Interviewer: How does an antibody grip a site that mixes exposed hydrophobic side chains with basic loops? The target is an EPS-associated MarR-family transcriptional regulator from Litoreibacter albidus: MTRSQIHEDMHFRILRLLQENPEMSQRDLAKAVGVSVGRMNYVLGALVDKGLVKLGNFTAAKDKRRYAYVLTPQGIAKRAALTRSFLARKMAEYEALREEIEAIKRDNERHDQQASRSIQKEI

The starting Fv is: VH: QVQLVQSGAEVQKPGASVKVSCKASGYTFTSYYMNWVRQATGQGLEWMGWMDPEDGETGYAQKFQGRVTLTRNTSISTAYMELTSLRSEDTAVYYCATDVIGNGNIIFALAYWGQGTLVTVSS VL: DIQLTQSPSSLSASVGDSVTITCRASQGINNNLAWYQQRPGKVPEVLIYAADILQSGVPSRFSGSGSGTDFTLTISSLQPEDVATYYCQKFMGPPVTFGQGTRLEIK

Designer: It has to satisfy both chemistries at once. Every structure and binding outcome here is computed, not measured. Antibody residues carry HC or LC for heavy or light chain, numbered sequentially along each; unprefixed residues are the target's.

Interviewer: HC F108 rests against L55, A68 and Y69, LC K90 pairs with D49, and LC S56 has no steady partner. Suppose HC F108Y + LC S56N + LC K90M were present. Would binding be poorer?

Designer: Yes, poorer in prediction, so the start remains our baseline, the best design so far. No reliable pose emerges, though methionine cannot keep the salt bridge.

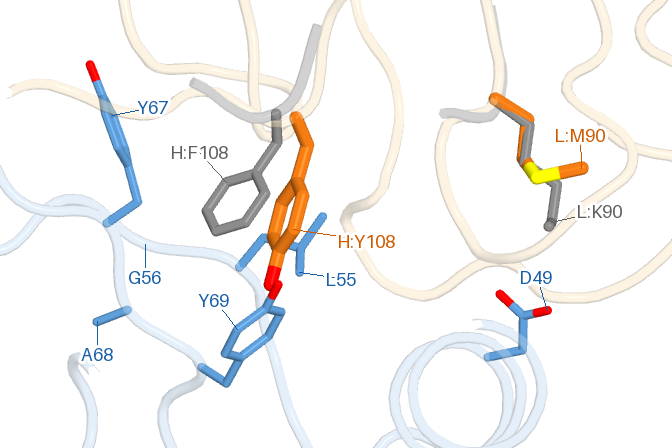
HC F108Y + LC K90M overlaid on the earlier pose near D49, L55 and Y69, with old side chains gray, new ones orange and target residues blue. In every panel, a dashed line is a polar contact in that particular model; the text follows the consensus of the predictions, so the two can differ.

Interviewer: LC M92 touches L44, L55 and Y69; HC I101 and HC I106 lack steady contacts. Tell me if HC I101D + HC I106L + LC M92F compromises binding.

Designer: It doesn't; predicted binding strengthens, and this becomes the baseline. LC F92 keeps those partners and adds Q26, G45 and V48, perhaps filling the hydrophobic patch better. HC L106 meets Y67 and the R65 backbone, so credit may be shared.

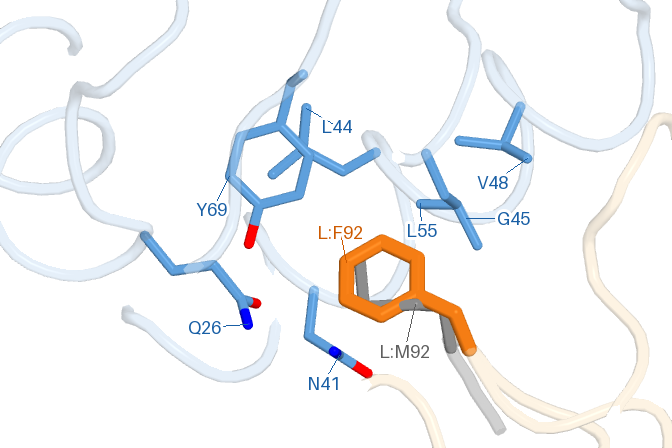
LC M92F among L44, V48, L55 and Y69.

Interviewer: HC A109 has no steady contact, and LC I53 grazes N57 and R65. Does the HC A109L + LC I53N mutant bind more tightly than the baseline?

Designer: Yes, far more tightly in prediction, and both swaps stay. The pose shifts: LC N53 lies against F58, HC L109 brushes Y67, and HC Y33 hydrogen-bonds to R27. The repositioning may matter more than either side chain.

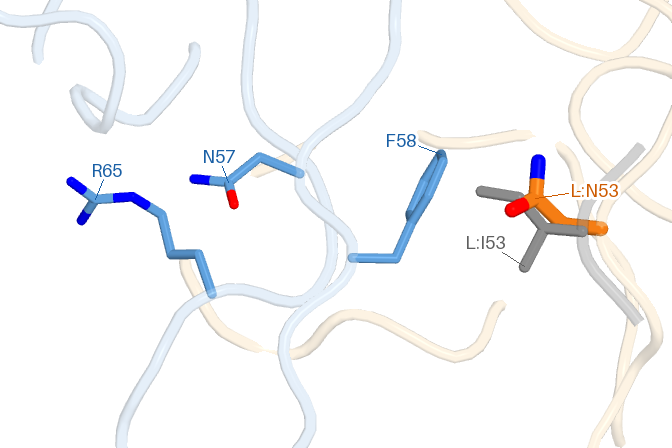
LC I53N beside N57, F58 and R65.

Interviewer: HC E57 hydrogen-bonds to S36 and the G38 backbone, while LC G93 skims N41 and G45. Would HC E57D + LC G93Q help or hurt?

Designer: Hurt, the model predicts. LC Q93 bonds to the G45 backbone, but HC D57 loses both bonds, probably because aspartate is shorter. The baseline stands.

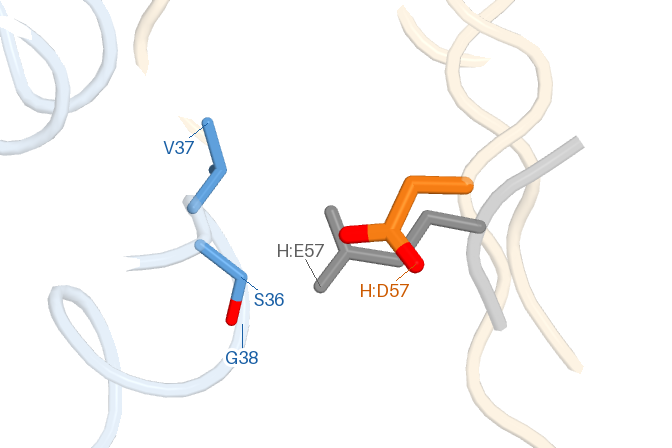
HC E57D beside S36, V37 and G38.

Interviewer: HC N103 grazes S25 and R65; HC N105 hydrogen-bonds to Y69 and the Q26 backbone. With HC N103L + HC N105D, would this be a poorer binder?

Designer: Yes, far poorer by prediction, with no dependable pose. Aspartate lacks asparagine's side-chain hydrogen-bond donor, which may contribute. Neither swap stays.

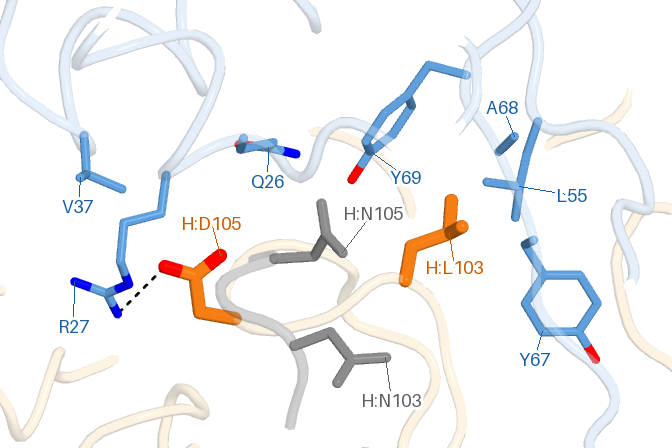
HC N103L + HC N105D with Q26, Y67 and Y69.

Interviewer: LC N32 hydrogen-bonds to D49, and HC N103 still makes only glancing contact. Tell me if HC N103D + LC N32A compromises binding.

Designer: No, modelled binding improves, giving a new baseline. LC A32 surrenders that bond, but HC D103 nestles against R66 and Y67 and bonds to the R65 and Y67 backbones. An acid plausibly suits this basic loop.

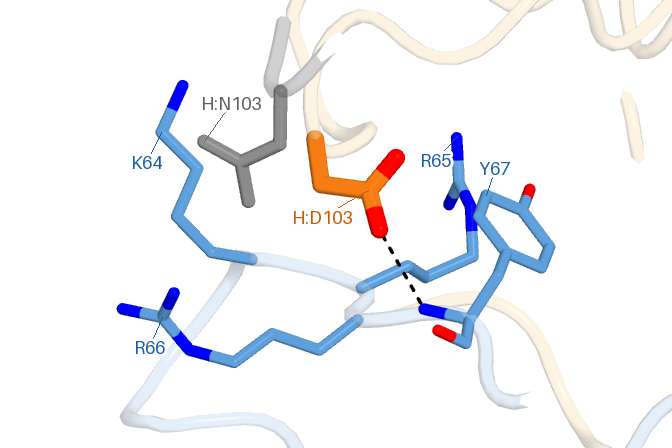
HC N103D beside R65, R66 and Y67.

Interviewer: HC Y32 brushes K64, and LC I29 brushes V48 and D49. Does HC Y32R + LC I29V bind more tightly?

Designer: No, less tightly in the model, so it is dropped. LC V29 still grazes D49, HC R32 finds no partner, and HC D99 loses R65 and Y67. Positive charge may be unwelcome near that loop.

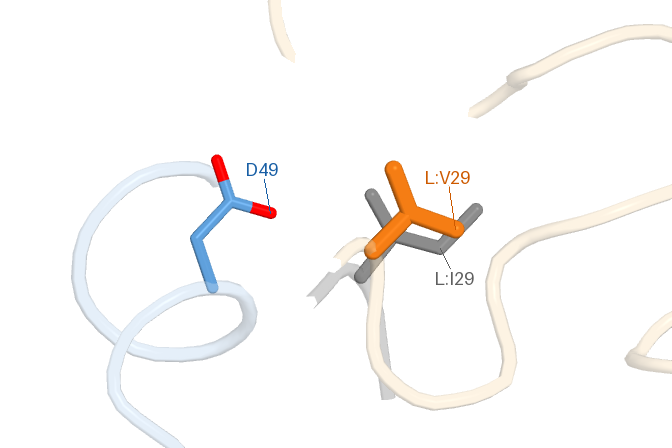
LC I29V beside D49.

Interviewer: HC G102 skims K64, R65 and Y67, while LC P94 sits against N41 and Y42. Would HC G102I + LC P94R help or hurt?

Designer: It is predicted to hurt greatly, leaving the baseline unchanged. HC I102 reaches D63 and R66, and LC R94 trades its packing for a G38 backbone bond. HC D99 loses its partners, suggesting the added bulk disturbs the fit.

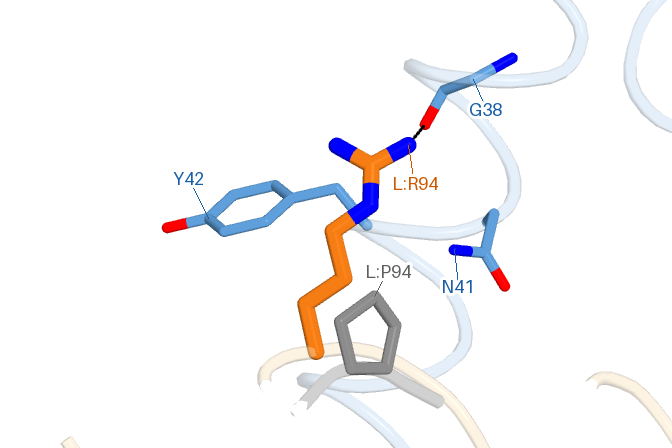
LC P94R near G38, N41 and Y42.

Interviewer: HC D99 salt-bridges R65 and hydrogen-bonds to Y67; HC G104 grazes R27. Suppose we had HC D99Q + HC G104K. Would binding suffer?

Designer: Yes, severely in prediction, so neither stays. The pose moves, HC Q99 disengages, and HC K104 lies near R27. Lost attraction and added repulsion could both contribute.

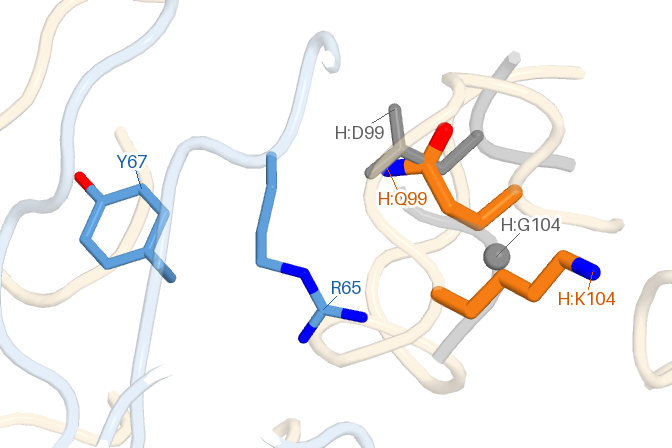
HC D99Q + HC G104K with R65 and Y67.

Interviewer: HC F108 now touches N41, and LC N31 contacts L55, bonding to its backbone. Tell me if HC F108L + LC N31F compromises binding.

Designer: Yes, computed binding is compromised, and the baseline holds. HC L108 loses contact, while LC F31 merely brushes K54. A phenyl ring cannot replace an amide's hydrogen bond, which may be part of the cost.

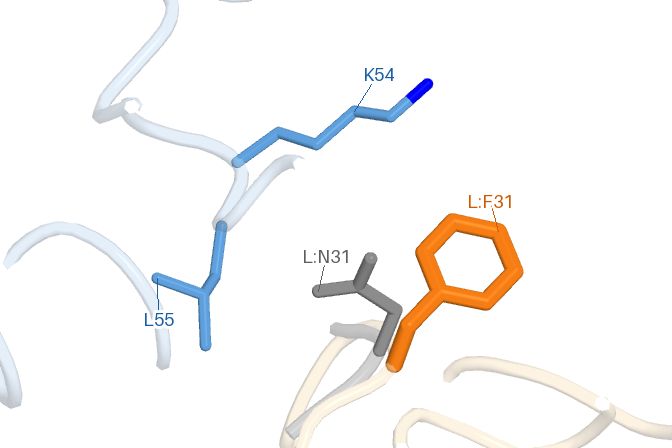
LC N31F beside K54 and L55.

Interviewer: HC D99 and HC D103 hold the loop around R65, and HC I107 leans on Y67. Does HC D99T + HC D103E + HC I107F bind more tightly?

Designer: No, less tightly by prediction, so it is set aside. HC E103 salt-bridges R66 and HC F107 meets Q26, R27 and V37, but HC T99 has no steady partner. The gains apparently cannot offset the lost bonds to R65.

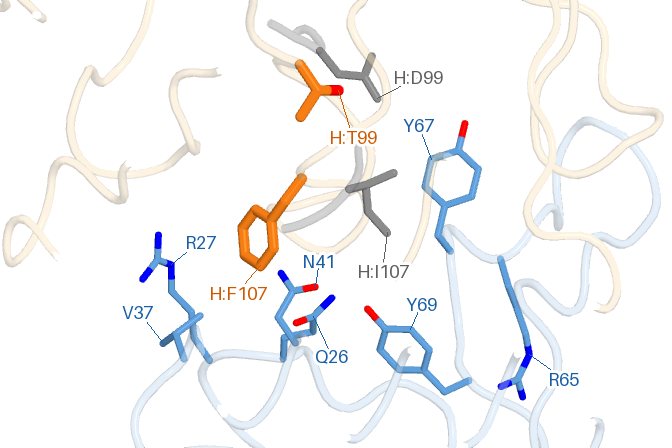
HC D99T + HC I107F with Q26, R27, V37, R65 and Y67.

Interviewer: HC G104 only skims R27, and LC A32 skims V48 and L55. Would HC G104N + LC A32S help or hurt?

Designer: Hurt substantially, the model predicts, so neither is kept. Both new residues make only light contact, while the pose shifts and backbone bonds to K64 and R65 vanish. The antibody loop may need glycine's flexibility.

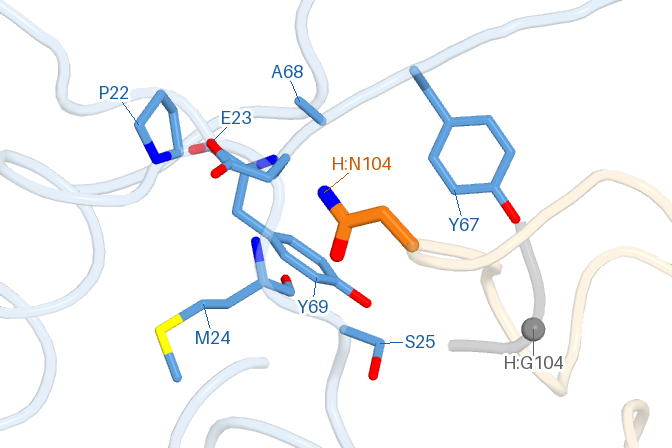
HC G104N near S25, Y67 and Y69, with the old binder overlaid on the new pose.

Interviewer: Suppose HC D99Y + HC G102V replaced the acid holding R65 and Y67 and the glycine grazing them. Would binding be poorer?

Designer: Yes, much poorer in prediction, and the baseline remains. HC Y99 rests on Y67 and HC V102 on R66, but that packing seems a poor substitute for the lost R65 salt bridge and backbone bonds.

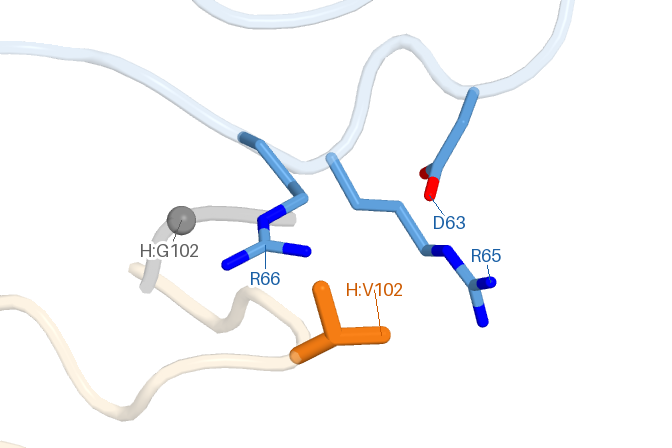
HC G102V near D63, R65 and R66, with the old binder overlaid on the new pose.

Interviewer: HC D101 pairs backbones with R65, HC L106 engages Q26, V37 and N41, and LC A32 brushes V48 and L55. Tell me if HC D101G + HC L106F + LC A32N compromises binding.

Designer: Yes, predicted binding falls sharply, so it is discarded. Without a trustworthy pose, contacts cannot explain why.

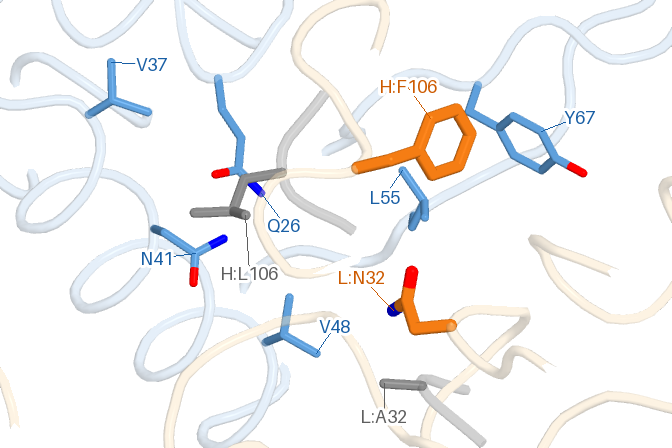
HC L106F + LC A32N with V37, N41, V48 and L55.

Interviewer: Which design is best overall?

Designer: The one carrying HC I101D + HC N103D + HC I106L + HC A109L + LC N32A + LC I53N + LC M92F. It is predicted to bind far better than the start, with moderate confidence in its interface: VH: QVQLVQSGAEVQKPGASVKVSCKASGYTFTSYYMNWVRQATGQGLEWMGWMDPEDGETGYAQKFQGRVTLTRNTSISTAYMELTSLRSEDTAVYYCATDVDGDGNLIFLLAYWGQGTLVTVSS VL: DIQLTQSPSSLSASVGDSVTITCRASQGINNALAWYQQRPGKVPEVLIYAADNLQSGVPSRFSGSGSGTDFTLTISSLQPEDVATYYCQKFFGPPVTFGQGTRLEIK

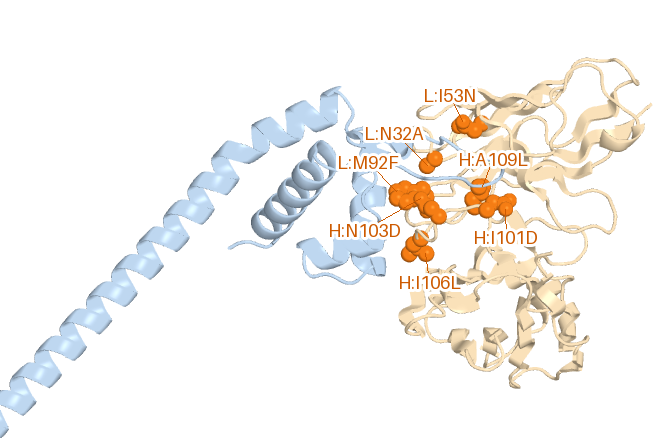
The final complex, with the target pale blue, the binder pale orange and changed side chains as orange spheres.

Interviewer: What does this target want from a binder?

Designer: The predictions favor acids facing its arginines: HC D52 at R27, and HC D99 and HC D103 along the R65 loop. They favor aromatic LC F92 on the hydrophobic patch, LC K90 opposite D49, and hydrogen bonds from long HC E57 and the amides HC N105 and LC N31.

They disfavor enlarging HC G102 or HC G104, replacing HC D99, and adding positive charge near R27 or K64. Because the swaps come in groups, each single-position preference remains an inference.